Researcher: The target is the Myb-like domain of human Myb/SANT-like DNA-binding domain-containing protein 3: FSELEKSILLALVEKYKYVLECKKSDARTIALKQRTWQALAHEYNSQPSVSLRDFKQLKKCWENIK

The starting binder is a nanobody: QWQLVESGGGLVQAGGSLRLSCTASGFISDHFLLGWYRQTAGNEREWVAFIVGGSIIDYADSVKGRFTISRDNAKNTVYLQMNSLKPEDTAVYYCAAERLSDRSISWGQGTPVTVSS

Structure prediction before any mutation:
């Protein structure tokens, strides 16, 4: 990941933080987080300056930056 | 404080279809989780479906492939299209709006759905 790609990822995580930081483990919340990561990946991959990545790669990059 | 009003419930034979509507009295932004839940007597409310914005959608496993959630932002309305209904779908159906920033949740009064064999 380039520094620009990392900054794009972090901005998108901030946009969705209210979902991604939820600590509940019920079925709805698990589904919501997964669909939210998929939507985040779609927005990330729409940027002209990124290499295409799936939501699993983006989530792993975010976990490594923390 | 705004209100949620459900409509479209009723009696339907198994295999039939119903479309539930939930209209909000105020503007619903993209930061709201809109959902449908259902409850049978003596049980807790069960999550059925959610929609956030226009594209973050999922369903409980028991209704996948049969139910479709959608929204019409111009009408401040969320819908639940229920196809291939089963007697097990008999419940009071509730609309809910959850503000994601603080997780405050508003509930409708409920609309009963009865599916007969």
């Amino acid at each position: 990941f380039s520094e620009l790609e990392k900054s794009i990822l972090l901005a998108l995580v901030e946009k969705y933080k209210y979902v991604l930081e939820c600590k509940k483990s019920d079925a709805r919340t698990i589904a919501l987080k997964q669909r939210t990561w998929q939507a985040l990946a779609h927005e990330y991959n729409s940027q002209p300056s990124v290499s295409l990545r799936d939501f699993k790669q983006l989530k792993k990059c975010w976990e490594n930056i923390k | 404080q705004w209100q949620l009003v459900e409509s479209g419930g009723g009696l339907v034979q198994a295999g039939g279809s119903l479309r539930l509507s939930c209209t909000a009295s105020g503007f619903i932004s993209d930061h709201f989780l809109l959902g449908w839940y259902r409850q049978t007597a003596g049980n807790e409310r069960e999550w059925v479906a959610f929609i956030v914005g226009g594209s973050i959608i999922d369903y409980a496993d028991s209704v996948k492939g049969r139910f479709t959630i959608s929204r019409d932002n111009a009408k401040n309305t969320v819908y639940l299209q229920m196809n291939s209904l089963k007697p097990e779908d008999t419940a009071v159906y509730y609309c809910a709006a959850e503000r994601l920033s603080d997780r405050s949740i508003s509930w409708g009064q409920g609309t009963p759905v009865t599916v007969s064999s």

Where do they meet?

Modeller: All structures and binding effects here are predicted rather than measured. Numbering is sequential along each chain, not by an antibody scheme.

The site is mostly helical. Binder Leu33, Trp47 and Phe50 cover a patch formed by target Ala27, Arg28, Ala31 and Leu32. Binder Asp58 and Glu98 form salt bridges with target Arg35 and Arg28, respectively.

Researcher: The first trial on the binder is His31Arg/Gly53Arg, in CDR1 and CDR2. Neither original residue has a steady target contact. What happens?

Modeller: Predicted binding is essentially unchanged. Arg31 grazes target Tyr18, and Arg53 brushes target Lys15 and Tyr16, while binder Ser101 loses its packing on Tyr18. These small changes may cancel.

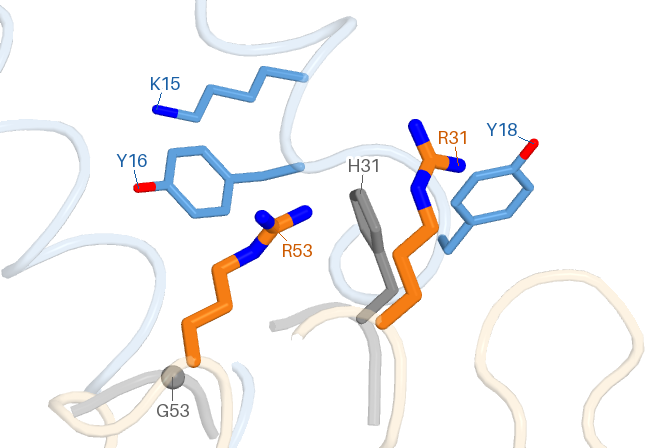
His31Arg/Gly53Arg beside target Lys15, Tyr16 and Tyr18, with old side chains gray, new ones orange and target residues blue. In every panel, a dashed line is a polar contact in that particular model; only those that persist from model to model count as bonds in the text.

Researcher: What about Val52Leu/Ser55Thr in CDR2? Val52 just reaches target Leu32, and Ser55 has no lasting contact.

Modeller: The modelled interaction gets stronger, and this becomes the working design. Leu52 lightly touches target Val19 and Leu32, while Thr55 stays free. The longer hydrophobic side chain may fill space better, but neither swap is tested alone.

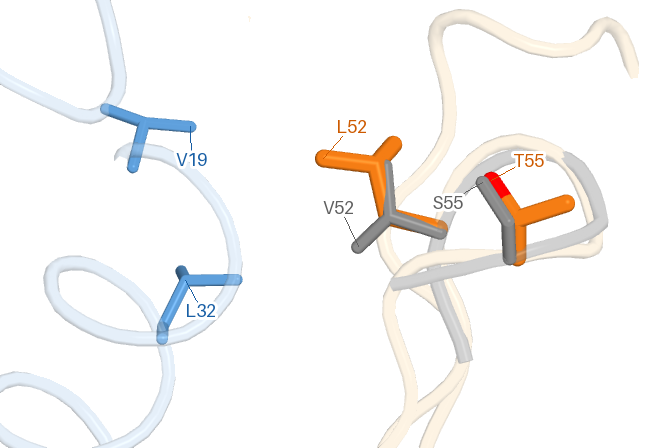
Val52Leu/Ser55Thr with target Val19 and Leu32.

Researcher: In Ile57Trp/Glu98Asp, Ile57 starts with a backbone hydrogen bond to target Arg35, and CDR3's Glu98 with its bridge to target Arg28.

Modeller: That scores level with the working design. Asp98 keeps the bridge, suggesting that a shorter acid suffices. Trp57 only skims Arg35, without the hydrogen bond.

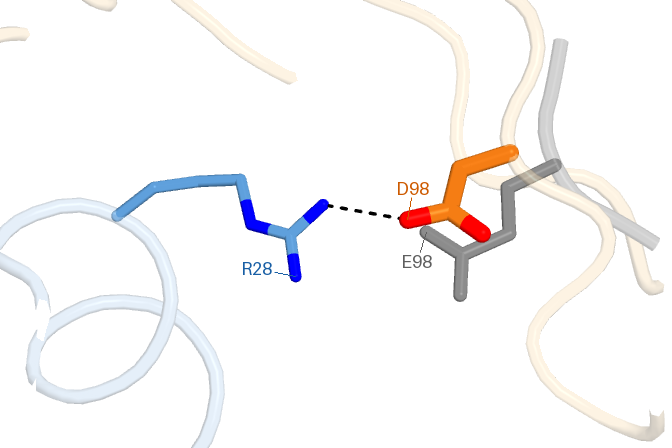
Glu98Asp with target Arg28.

Researcher: And His31Arg/Arg99Asn, replacing CDR1 and CDR3 residues that have no regular target partner?

Modeller: Predicted binding stays about the same. Arg31 brushes target Lys15 and Asn99 finds no partner, so the pair probably adds little to the interface.

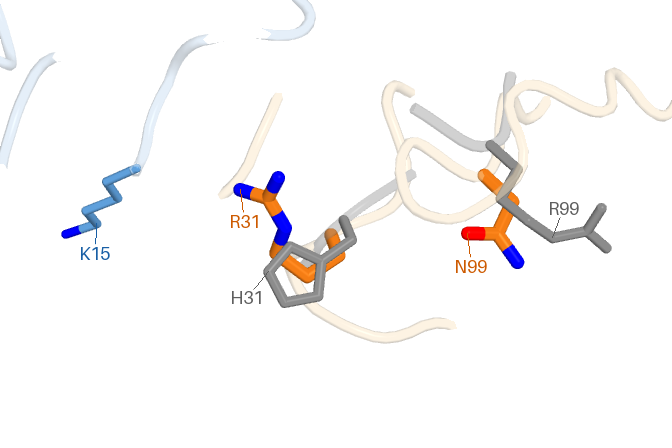
His31Arg/Arg99Asn with target Lys15.

Researcher: What does His31Arg do alone, in place of that unengaged histidine?

Modeller: It makes no clear difference in silico. Arg31 lies against target Tyr18 and hydrogen-bonds to it and to the backbone of target Lys15. Binder Arg103 loses its packing on target Cys22, but the contacts do not clearly explain the flat result.

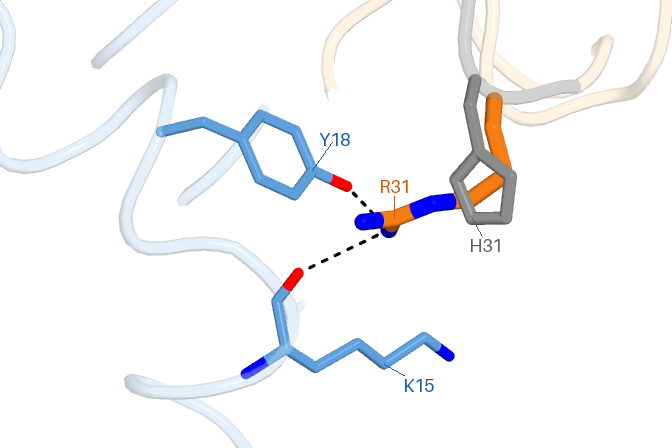
His31Arg with target Lys15 and Tyr18.

Researcher: Next is Leu33Glu/Leu52Ile/Glu98Asp. CDR1's Leu33 rests on target Leu32, Leu52 grazes target Val19 and Leu32, and Glu98 pairs with target Arg28.

Modeller: It scores far below the working design, with no reliable placement on the target. Asp98 is tolerated in an earlier trial, so I suspect the charge that Glu33 brings to a hydrophobic contact. Ile52 could also contribute.

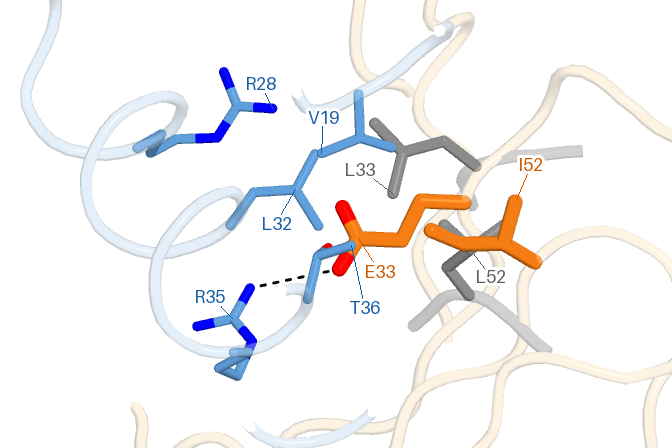
Leu33Glu/Leu52Ile with target Val19, Arg28, Leu32, Arg35 and Thr36.

Researcher: How does Ile57Leu fare, at the position whose backbone bonds to target Arg35?

Modeller: The modelled interaction holds steady. Leu57 keeps only a faint contact with Arg35, while the binder's framework Tyr37 gains a hydrogen bond to target Arg28. With tryptophan also tolerated, this side chain seems to matter little.

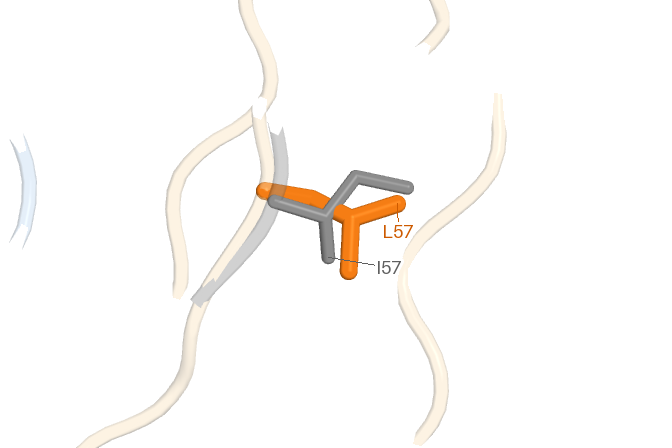
Ile57Leu on the binder.

Researcher: Consider Ile56Tyr/Ser101Val/Arg103Phe. CDR2's Ile56 sits against target Arg35, Thr36 and Ala39. In CDR3, Ser101 skims target Tyr18, while Arg103 bonds to that residue's backbone and leans on target Cys22.

Modeller: Predicted binding is sharply reduced, and no dependable arrangement emerges. Tyrosine may be too bulky for Ile56's place against the helix, though the three swaps cannot be separated.

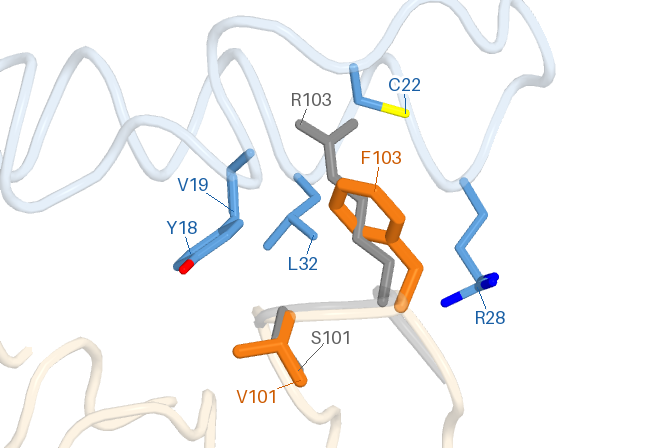
Ser101Val/Arg103Phe, with the old binder overlaid on the new pose, beside target Tyr18, Val19, Cys22, Arg28 and Leu32.

Researcher: What about Gly53Arg alone, where glycine makes no steady contact?

Modeller: It scores slightly above the working design and is carried forward. Arg53 settles against target Tyr16, and binder Ser101 against target Tyr18. This packing may just outweigh repulsion from nearby target Lys15. The benefit seems to depend on context, since the first trial includes this swap without a gain.

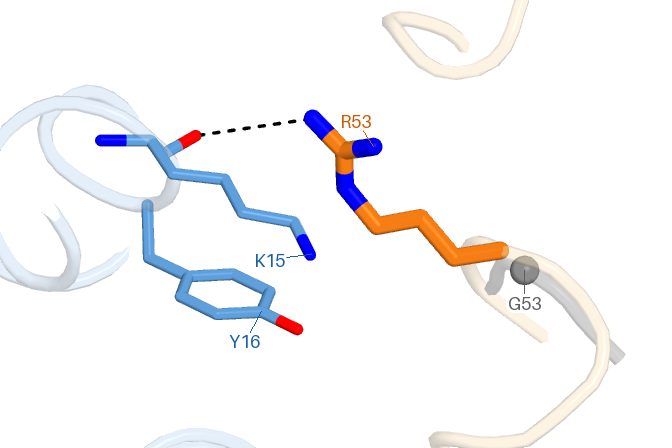
Gly53Arg with target Lys15 and Tyr16.

Researcher: Then comes Phe32Val/Arg53Gly/Arg103Gly. CDR1's Phe32 has no stable contact, Arg53 lies on target Tyr16, and Arg103 on target Cys22.

Modeller: Predicted binding is about unchanged. Val32 and Gly53 are unengaged, while Gly103 makes a backbone hydrogen bond to target Tyr18. A small gain elsewhere might offset the loss of Arg53.

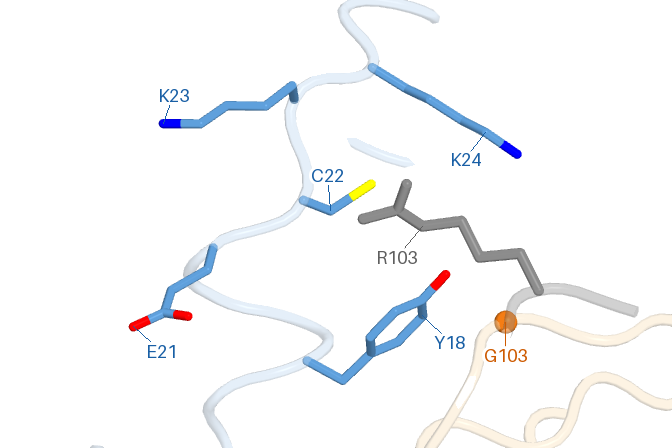
Arg103Gly with target Tyr18, Glu21, Cys22, Lys23 and Lys24.

Researcher: How does His31Arg do with binder Arg53 in place? The histidine still lacks a partner.

Modeller: It roughly matches the working design in silico. Arg31 forms no lasting contact either, which probably explains why.

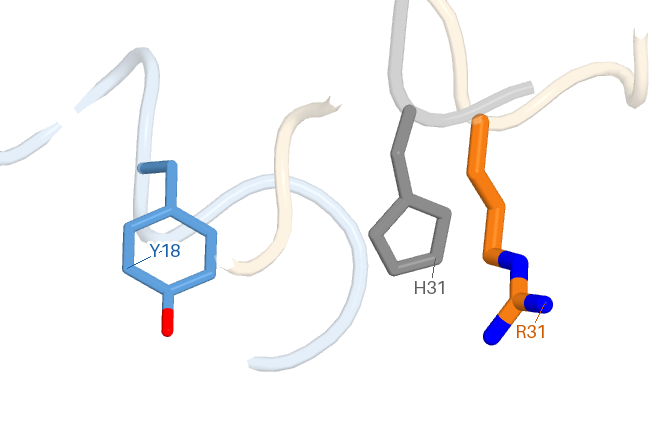
His31Arg with target Tyr18.

Researcher: And Leu52Val/Arg53Gly/Asp58Asn, all in CDR2? Leu52 brushes target Val19 and Leu32, Arg53 meets target Tyr16, and Asp58 contacts target Ala31 while bridging to Arg35.

Modeller: The modelled interaction gets much weaker, leaving the binder's position uncertain. Two swaps restore starting residues that are compatible with this site. Suspicion therefore falls on neutral Asn58, which cannot form the salt bridge, although it is not tested alone.

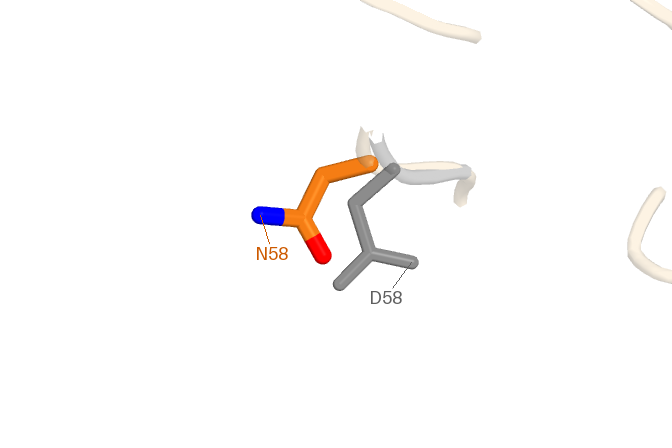
Asp58Asn, with the old binder overlaid on the new pose.

Researcher: Take Ile56Asp/Asp58Lys/Arg103Phe. Ile56 now touches target Tyr16, Arg35, Thr36 and Ala39, Asp58 pairs with target Arg35, and Arg103 meets target Cys22.

Modeller: It underperforms heavily in silico, with no trustworthy contacts to read. Lys58 would probably repel Arg35, and Asp56 would put charge into a hydrophobic contact. Phe103 appears in another large drop too, so it may share the blame.

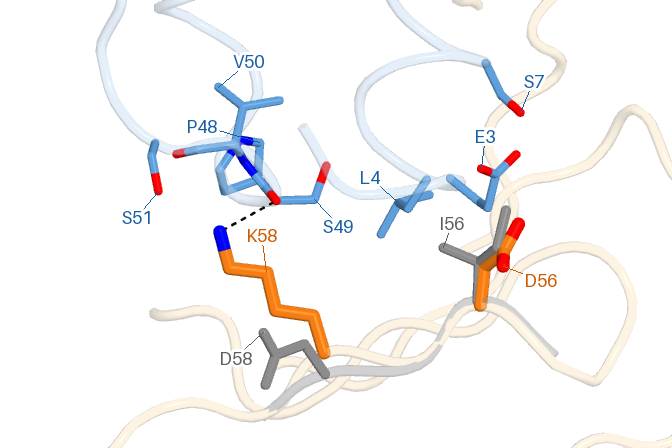
Ile56Asp/Asp58Lys, with the old binder overlaid on the new pose, beside target Glu3, Leu4, Ser7 and Pro48 through Ser51.

Researcher: What does Phe32Val do by itself, given that Phe32 has no consistent target contact?

Modeller: Predicted binding hardly moves. Val32 is equally unengaged, suggesting that the interface does not need the aromatic ring.

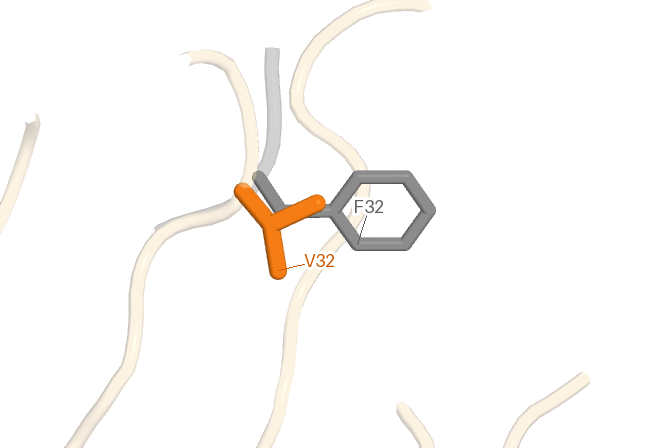
Phe32Val on the binder.

Researcher: And His31Arg/Phe32Val, changing both of these unpartnered neighbours?

Modeller: The pair scores on a par with the working design. Neither new residue holds a target contact, so there is probably little to gain or lose.

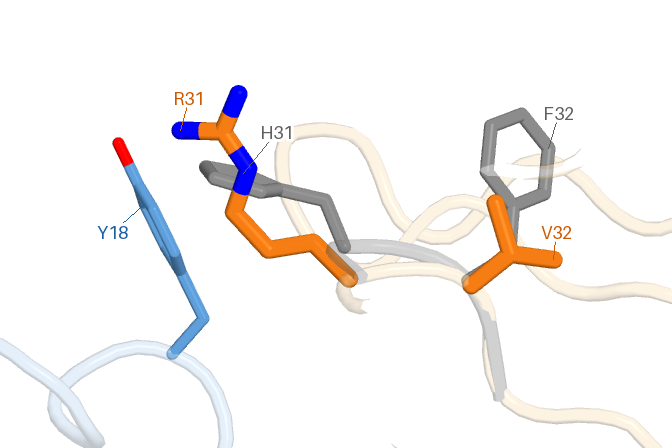
His31Arg/Phe32Val with target Tyr18.

Researcher: What about His31Arg/Phe32Val/Arg103Gly? Of the old residues, only Arg103 steadily touches the target, at Cys22.

Modeller: Predicted binding is improved, making this the working design. Gly103 has no steady contact, but binder Arg31 and Leu52 both press against target Tyr18. Binder Tyr37 bonds to target Arg28 and binder Trp47 reaches target Ala31, while binder Arg53 loses its packing on target Tyr16.

Only Arg103Gly distinguishes this from the previous trial, so it makes the difference in this background. Removing a bulky, positive side chain may let the binder settle better. The same swap brings no net gain alongside His31 and Gly53.

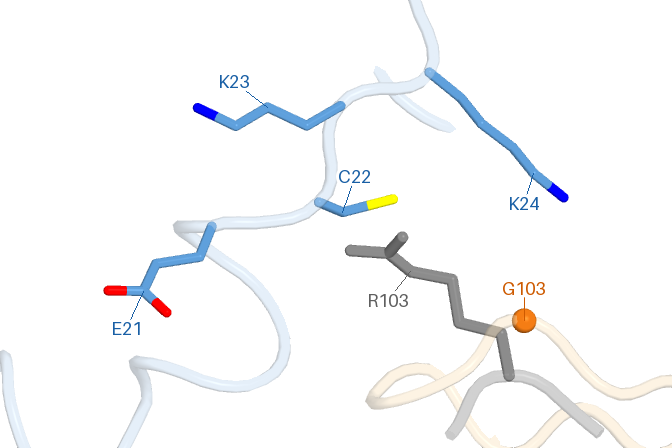
Arg103Gly with target Glu21, Cys22, Lys23 and Lys24.

Researcher: How about Leu33Val, where leucine now lies against target Arg28 and Leu32?

Modeller: The modelled interaction is about as strong as before, so the working design stays. Val33 only grazes those residues, but binder Leu52 gains packing on target Leu32, and binder Phe50 on target Arg35, perhaps compensating.

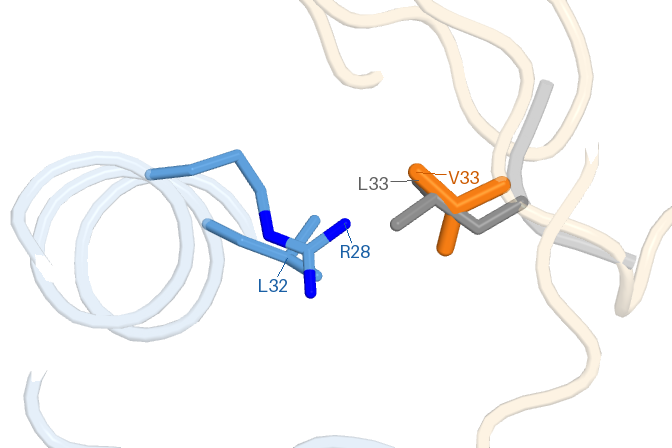
Leu33Val with target Arg28 and Leu32.

Researcher: Which design comes out best overall?

Modeller: The one carrying His31Arg/Phe32Val/Val52Leu/Gly53Arg/Ser55Thr/Arg103Gly: QWQLVESGGGLVQAGGSLRLSCTASGFISDRVLLGWYRQTAGNEREWVAFILRGTIIDYADSVKGRFTISRDNAKNTVYLQMNSLKPEDTAVYYCAAERLSDGSISWGQGTPVTVSS

It scores far above the start, with moderate confidence in its predicted interface.

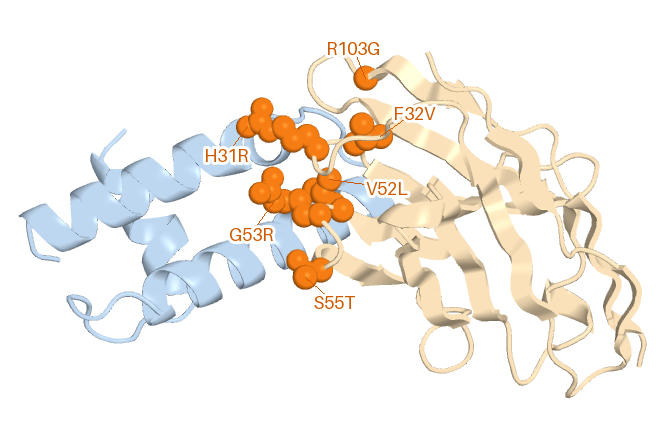
The whole final complex, with the target pale blue, the binder pale orange and side chains that differ from the start as orange spheres.

Researcher: What does this target want from a binder?

Modeller: The predictions favor a hydrophobic core flanked by acids. Binder Leu33, Trp47 and Phe50 cover the target helix from Ala27 to Leu32, and binder Ile56 meets target Arg35 and Ala39. Binder Arg31, Leu52 and Leu100 gather around target Tyr18. Target Arg35 pairs with binder Asp58, and target Arg28 with either acid at binder position 98, where glutamate also reaches target Lys24.

On the binder, positions 32 and 57 tolerate the swaps tried, and 33 accepts valine. Arg53 and Gly103 are favored in some combinations. The predictions argue against charge at 33 or 56, losing the acid at 58, and aromatic bulk at 56 or 103, though each warning rests on swaps made together.